The target was a PAS domain-containing protein from Pseudomonadota.

Target sequence: MNNSKGIFFPMFKAPVQLSDLEYDVHKELFSYWDKIRGSKPMPSRTDFDPIDVPGLLTHISMVDIEPETGRYKYRLVGSETVTGVGEDYTGRYLDELPVMSGVIERYNWMLENKIPYLYRGQFIWSKKDYLDYCALNLPFSDDGVTVNIIMTGVVCFLSNHTERQYPRKR

Starting antibody Fv, numbered sequentially along each chain (H: heavy, L: light; unprefixed residues belong to the target): VH: EVQLVESGGGLVQPGRSLRLSCAASGFYVFDFSMHWVRQVPGKGLEWVSGIRAFNEKPGYVKSVKGRFTISRDNAKNSLYLQMNSLRAEDTALYYCVKYSYYYRGSYTLASWGQGTLVTVSS VL: DIQMTQSPSTLSASVGDRVTITCRASQSIKDALAWYQQKPGKAPKFLIYKASNLARGTPSRFSGSGDGTEFSLTISSLQPDDFATYYCLEQHSKPFTFGQGTKVEIK

This is the structural model for those sequences.
């Protein structure tokens, strides 16, 4: 955790190793993602089966990348994310949500690099300023080249820092 | 509210160095592509340098490459431009600019500071 | 590097006039062109993206057109608030290149 002397810093880690993961939810999800892809660079949509990970489903969000437009659209938003954000964005386009501009930057990075990344941040738009989150982001591809789905596992936790560098206005 | 405040401009002799700073609020500079754009007084705009989100690969206009270095500091939420071997033609108002996703696959230089003036003169 | 040629350099017009400003690129930039407005002592303001799409808050009297190498900005009925300098910007490849600007002045 990059919280020296109570100042929050956002963190981005790629590539991801199992040893980078602090939370059991992320360890389980990363291990599953790695298992179902086998020798492929990324698993396909049909490699994923929710029956295999029933305890993780509330932590999972899924985003489709539309082939014709390249736009990001929520297929599914996990209840952990809904609790942190305060709204369920299922069915919404990310580019119609100004608060998602940072997420779009990270997703564009993933489409170029085609590997998992780990991000630690705050809910900037939320009134829950005592919460940080850690998001594991995992790419899916049907052809092994083009990312067509992004799966995110979110864990929220109490902040242990006393100051925020340019937080939301209250 | 996104705000960008530049500082560190001034009068310097040719061949000397200056470091420009840009303090940001309302967002984390680490998460976005950040840019410097300059404007010679009474003249047009020139893109100078950019650094991608997550401190990836910086870029420079040819006339400053090797002399200028763009960087950022996450702890201070600030963007920097280190300007070495300054020349008279570097005299300009320097803007700090947030480059961000806007809509339907497009990016733009959407948020600008008010600029900091650099004058390079004997 | 891409060269952007903007014309005219200065344009004198009256309130209510139709005003057209052009930009030409030295090579195809597809639709990767933006338009900016700048008033004295202020930072540039974003008006149009992807050649023809109005930014939020841009009045409907503004329109953009073009693709490839030839682009234009039109103000259908000039208002007092529109007297400013206008810049095109190509965002096709780094380094990004601005046009030299067009100052729209009151006649």
């Amino acid at each position: 955790m990059n919280n020296s002397k109570g100042i929050f810093f956002p963190m981005f880690k790629a590539p991801v190793q199992l040893s980078d993961l602090e939370y059991d939810v992320h360890k389980e999800l990363f291990s599953y993602w790695d298992k179902i892809r086998g020798s492929k660079p990324m698993p396909s949509r049909t490699d994923f089966d929710p029956i295999d990970v029933p305890g993780l489903l509330t932590h999972i969000s899924m985003v489709d990348i539309e082939p014709e437009t390249g736009r990001y659209k929520y297929r599914l938003v996990g209840s952990e994310t809904v609790t942190g954000v305060g709204e369920d964005y299922t069915g919404r386009y990310l580019d119609e949500l100004p608060v998602m501009s940072g997420v779009i930057e990270r997703y564009n990075w993933m489409l170029e690099n085609k590997i998992p990344y780990l991000y630690r941040g705050q809910f900037i738009w939320s009134k829950k300023d005592y919460l940080d989150y850690c998001a594991l982001n995992l790419p899916f591809s049907d052809d092994g080249v083009t990312v067509n789905i992004i799966m995110t596992g979110v864990v929220c936790f109490l902040s242990n820092h006393t100051e925020r560098q340019y937080p939301r206005k209250r | 509210e996104v705000q960008l405040v530049e500082s560190g401009g001034g009068l310097v002799q040719p061949g000397r160095s200056l470091r420009l700073s840009c303090a940001a609020s309302g967002f984390y500079v680490f998460d976005f592509s950040m840019h410097w754009v300059r404007q010679v007084p009474g003249k047009g705009l020139e893109w100078v340098s950019g650094i991608r989100a997550f401190n990836e690969k910086p870029g420079y206009v040819k006339s400053v490459k090797g002399r200028f270095t763009i960087s950022r500091d996450n702890a201070k939420n600030s963007l920097y431009l280190q300007m070495n071997s300054l020349r008279a033609e570097d005299t300009a108002l320097y803007y700090c600019v947030k480059y961000s996703y806007y809509y339907r696959g497009s990016y733009t230089l959407a948020s600008w500071g008010q600029g900091t003036l650099v004058t390079v003169s004997s | 590097d891409i060269q952007m040629t903007q014309s005219p350099s200065t344009l004198s017009a009256s309130v209510g006039d139709r005003v057209t400003i052009t930009c030409r690129a030295s090579q195809s930039i597809k639709d990767a062109l933006a338009w900016y407005q700048q008033k004295p002592g202020k930072a540039p303001k974003f008006l149009i993206y992807k050649a023809s799409n109005l930014a939020r808050g841009t009045p409907s009297r503004f329109s953009g057109s073009g693709d490839g190498t030839e682009f234009s900005l039109t103000i259908s009925s000039l208002q007092p608030d529109d007297f400013a300098t206008y810049y095109c910007l190509e965002q096709h490849s780094k380094p990004f290149t601005f046009g030299q600007g067009t100052k729209v002045e009151i006649k």

All structures and binding outcomes described here came from computation, and none was measured.

The first mutant paired H:D31→M in CDR-H1 with H:R52→K in CDR-H2, and was predicted to bind far more weakly than the starting design, which remained the current lead. H:D31 had formed a salt bridge with R106 and a hydrogen bond with Y119, while H:R52 had paired with E112. Methionine cannot supply the acid's charge, a plausible cost, but the mutant had no reliable pose and neither replacement was tested alone.

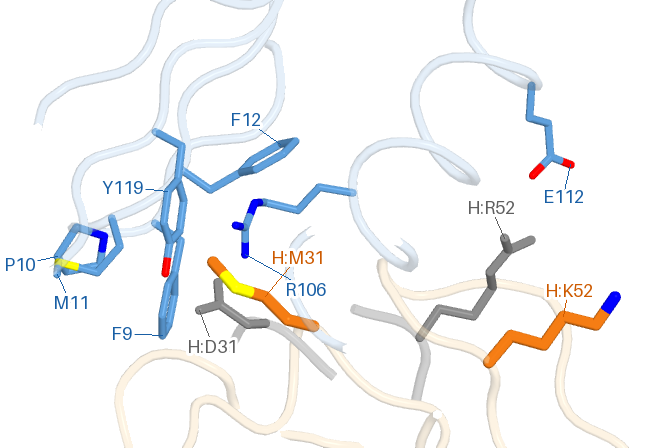
H:D31→M and H:R52→K near R106, E112 and Y119, with old side chains gray, new ones orange and target residues blue. The close-ups each come from a single predicted structure, whose polar contacts are dashed; a bond that most other predictions lack is treated as absent in the text.

Introducing H:Y28→N in CDR-H1, H:R52→K, and H:Y101→K in CDR-H3 lowered the predicted affinity. H:Y28 had lain against F8, P10, I124 and Q165 and hydrogen-bonded to Q122; the smaller asparagine kept P10 and bonded to Y119 instead. H:K52 lost the bridge to E112, and H:K101 gave up the tyrosine's hold on D95 and I104. The pose shifted, and the losses could not be ranked.

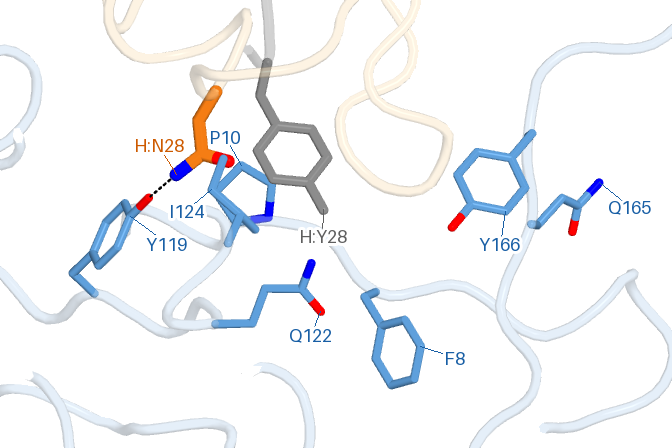
H:Y28→N among F8, P10, Y119, Q122 and I124.

When H:Y102→R was modeled in CDR-H3, the complex was about as stable as before, and the current lead stood. The tyrosine had only grazed D95, and the arginine found no lasting partner, suggesting that this position contributed little.

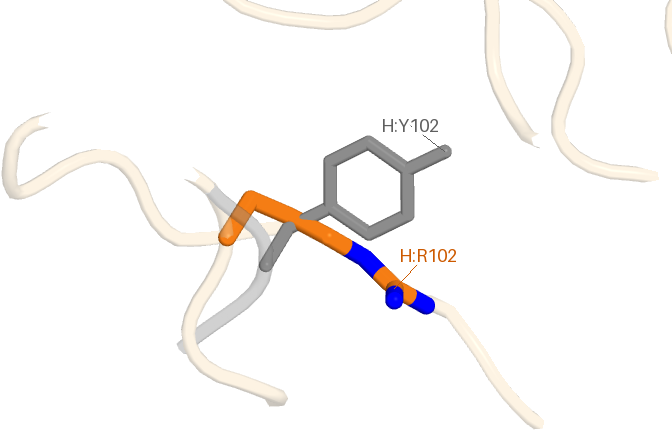
H:Y102→R, with no target residue near enough to be drawn.

Given H:F32→G in CDR-H1, H:R52→K, and H:Y107→N in CDR-H3, the mutant was expected to fall short of the current lead. H:F32 had covered the helical residues S101, G102 and E105, a surface that glycine left nearly bare. H:N107 did not reproduce the tyrosine's hydrogen bonds to E105 and N108, and H:K52 again missed E112. Any of these losses could have contributed.

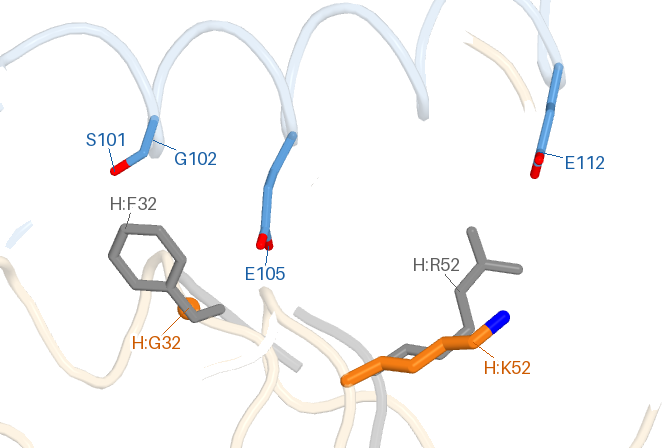
H:F32→G and H:R52→K beside S101, G102, E105 and E112.

Swapped into the current lead, H:D31→E and the CDR-H2 replacement H:E56→D left predicted binding essentially unaltered and were not kept. Although the pose moved, the longer glutamate preserved the links to R106 and Y119, so either acid seemed to serve. The shortened H:D56 lost a hydrogen bond to W109 without an evident net penalty.

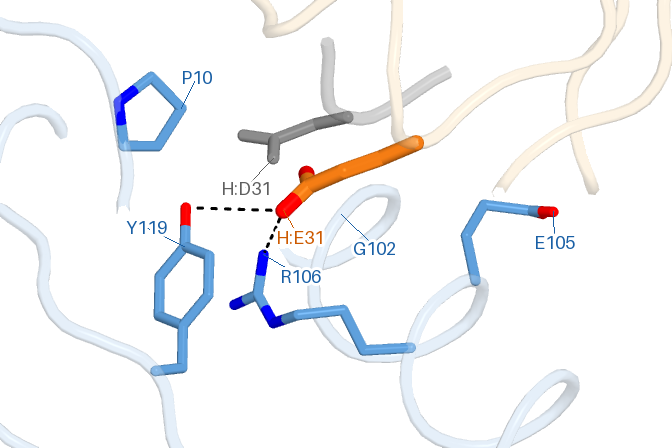
H:D31→E beside R106 and Y119.

Introducing H:F30→E in CDR-H1, H:F54→W in CDR-H2, and H:Y107→H reduced the computed affinity. H:F30 had rested on P10 and F12, and H:F54 on F12, E105, R106 and W109. A charge on that nonpolar patch, or a larger ring beside it, might have fitted poorly, but no dependable pose emerged to show this.

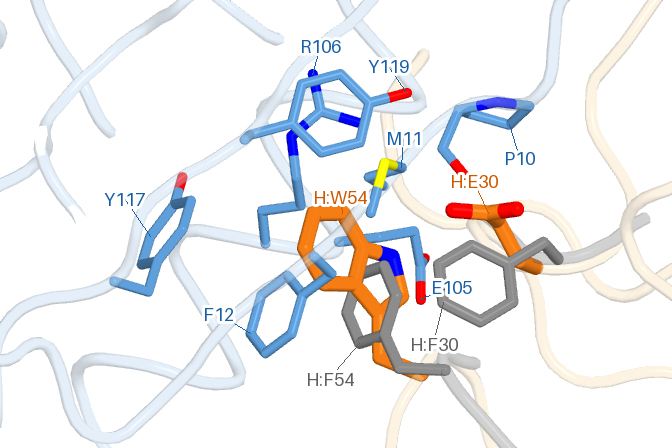
H:F54→W and H:F30→E, laid onto the earlier design's pose, near P10, F12, E105 and R106.

When H:G26→S in CDR-H1, H:F32→R and H:Y107→H were modeled together, the complex was strongly destabilized. H:G26 had merely brushed Y166, whereas the other two positions had both engaged E105. Arginine might have paired with that acid, but it is a poor substitute for a ring lying over S101 and G102. With the pose uncertain, the cause stayed open.

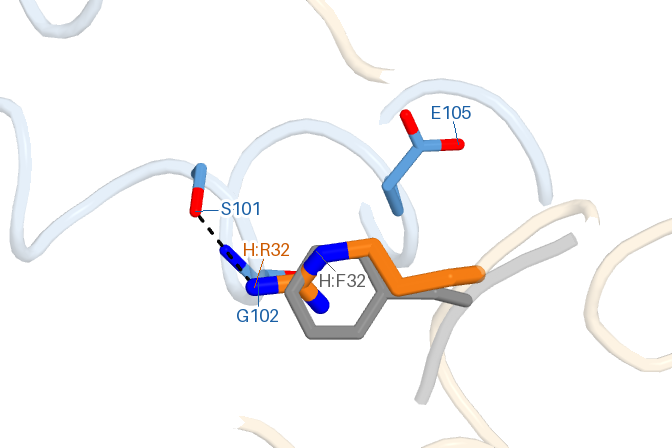
H:F32→R facing S101, G102 and E105.

Given H:F32→Q, H:Y103→K in CDR-H3, and H:Y107→F, the mutant was expected to fall far below the current lead. The replacements removed the ring over G102, the ring against E96, and the hydroxyl available to E105 and N108. No trustworthy pose was obtained. Every mutant lacking H:F32 had fared worse, though each also had H:Y107 replaced.

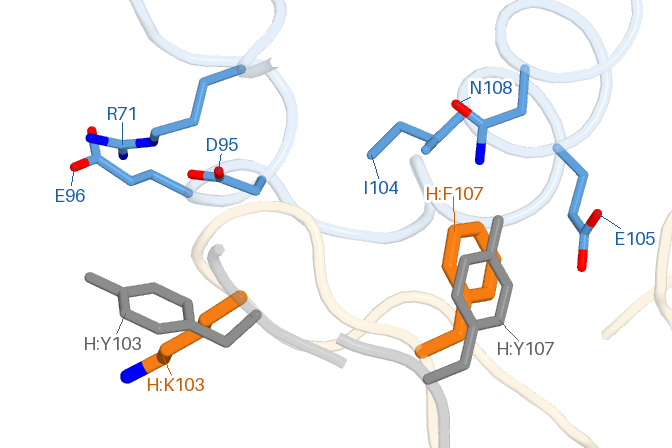
H:Y107→F and H:Y103→K near E96, E105 and N108.

Swapped in together, H:F54→L and H:Y107→K improved predicted binding, and this mutant became the current lead. Leucine kept the phenylalanine's contacts with F12, R106 and W109 while dropping E105, so an aromatic ring appeared unnecessary there. H:K107 only skimmed E105, although its charge could have complemented the acid. Meanwhile H:Y101 moved its hydrogen bond from D95 to N108. The gain could not be assigned to either replacement, but the hydrogen bonds of H:Y107 were evidently dispensable in this setting.

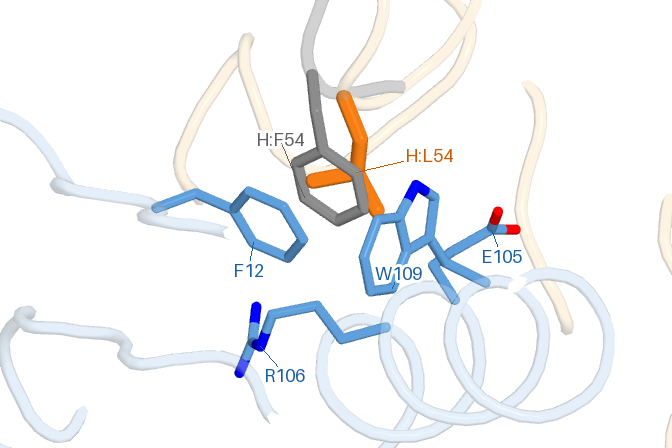
H:F54→L among F12, E105, R106 and W109.

Introducing H:Y28→N alone into the new lead sharply lowered its predicted affinity and left no credible pose. The tyrosine had packed against P10 and hydrogen-bonded to the backbone of Q122. Asparagine can also form hydrogen bonds, so the ring's reach and broad surface were probably what mattered, in keeping with the earlier mutant that carried this replacement.

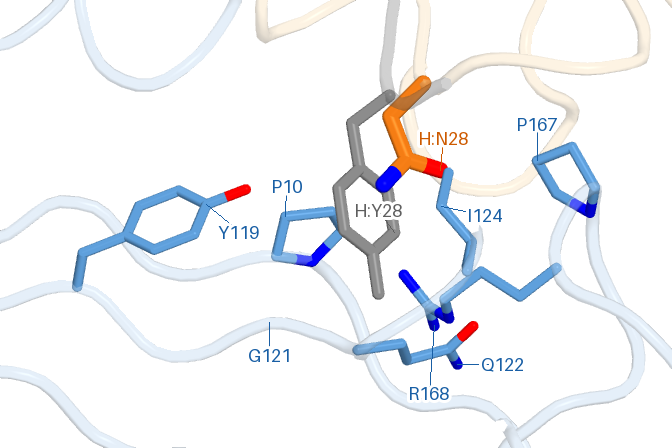
H:Y28→N near P10, Y119, Q122 and I124.

When H:Y103→S was modeled alone, the complex was destabilized, and the current lead was retained. Tyrosine had leaned on E96, whereas serine scarcely reached D95. In this arrangement of the loop, the small side chain apparently gave up packing and gained nothing in return.

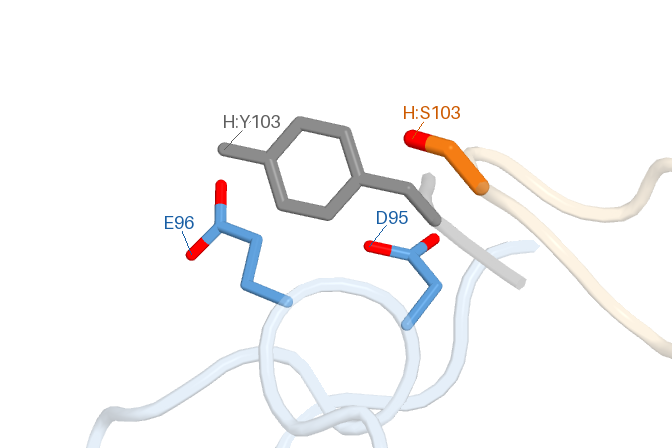
H:Y103→S beside D95 and E96.

Given H:Y101→I, H:Y103→S and H:G105→Y, all in CDR-H3, the mutant was expected to surpass the current lead, and it took over that role. The pose shifted. H:I101 kept the contacts with I104 and E105 but lost N108, and H:S103 now packed against D95. Where the glycine backbone had bonded to D95, H:Y105 lay against G70, and its neighbor H:R104 reached Y72. Since H:Y103→S had been unfavorable alone, the benefit presumably came from one or both of its companions, or from the way the three repositioned the loop.

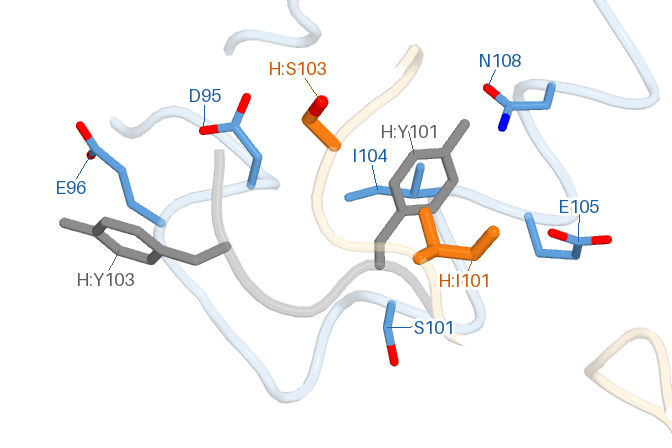
H:Y101→I and H:Y103→S near D95, E96, I104, E105 and N108.

Swapped into this lead, H:F30→W severely impaired predicted binding and was not kept. Phenylalanine had touched P10, M11 and F12, but tryptophan retained only F12, and H:Y28 lost its contact with F8. The bulkier ring probably could not settle against this stretch, which suggested that shape counted as well as hydrophobicity.

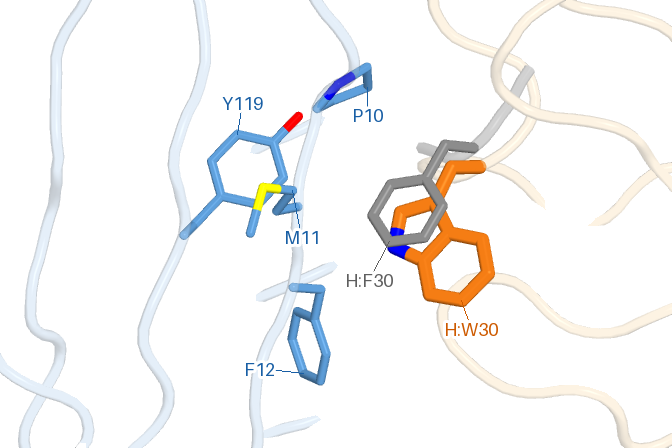
H:F30→W against P10, M11 and F12.

Introducing H:I101→S raised the predicted affinity, making this mutant the current lead. Isoleucine had only packed on I104 and E105. Serine hydrogen-bonded to E105 and N108 through its side chain, and to E105 through its backbone as well. H:F32 regained a contact with E105, and H:S103 bonded to the backbone of T69. A small hydroxyl-bearing residue seemed to suit this polar helix face better than a branched hydrocarbon did.

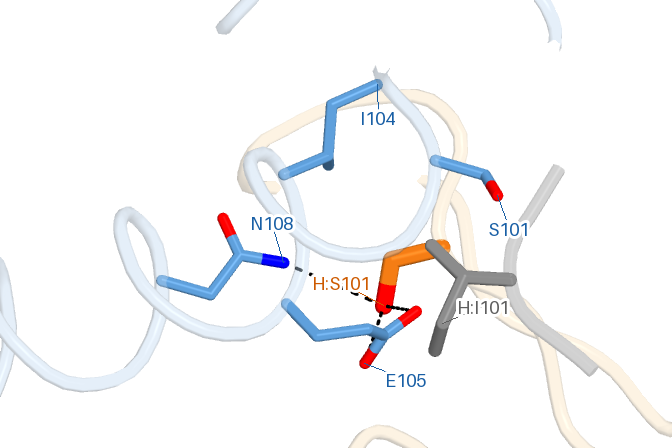
H:I101→S beside the target's S101, I104, E105 and N108.

That mutant was the best overall, with a confidently modeled interface and far stronger predicted binding than the starting design. Its net changes were H:F54→L, H:Y101→S, H:Y103→S, H:G105→Y and H:Y107→K.

Final sequence: VH: EVQLVESGGGLVQPGRSLRLSCAASGFYVFDFSMHWVRQVPGKGLEWVSGIRALNEKPGYVKSVKGRFTISRDNAKNSLYLQMNSLRAEDTALYYCVKYSSYSRYSKTLASWGQGTLVTVSS VL: DIQMTQSPSTLSASVGDRVTITCRASQSIKDALAWYQQKPGKAPKFLIYKASNLARGTPSRFSGSGDGTEFSLTISSLQPDDFATYYCLEQHSKPFTFGQGTKVEIK

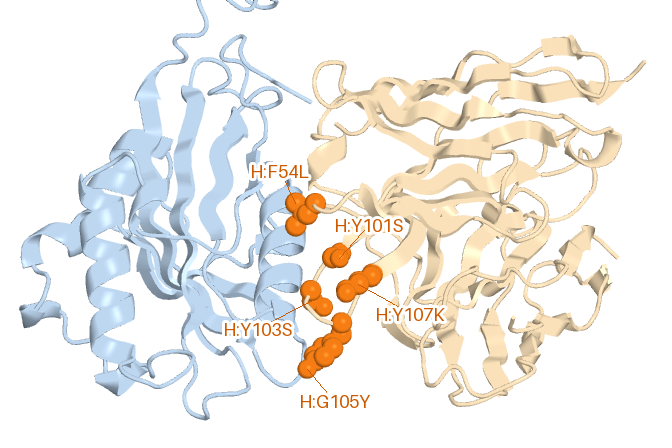
The whole final complex, with the target pale blue, the binder pale orange and side chains that differ from the start as orange spheres.

The predictions favored an interface carried by the heavy chain. On the nonpolar surface around P10 and F12, they favored tyrosine at H:28, which also reached I124 and W125, and phenylalanine at H:30. Leucine sufficed at H:54 against F12, R106 and W109. An acid at H:31, either aspartate or glutamate, served R106 and Y119. H:F32 covered the target's S101, G102 and E105, although its importance was never isolated.

In CDR-H3, the models preferred serine to isoleucine at H:101, where it bonded to E105 and N108. H:S103, H:R104 and H:Y105 together engaged the region around T69 and G70, and H:K107 was supported only in company with H:L54. The clearest things to avoid were asparagine at H:28, tryptophan at H:30, and serine at H:103 without the accompanying loop changes. Replacing H:F32 or putting lysine at H:52 was also associated with weaker predicted binding, but only in combined mutants.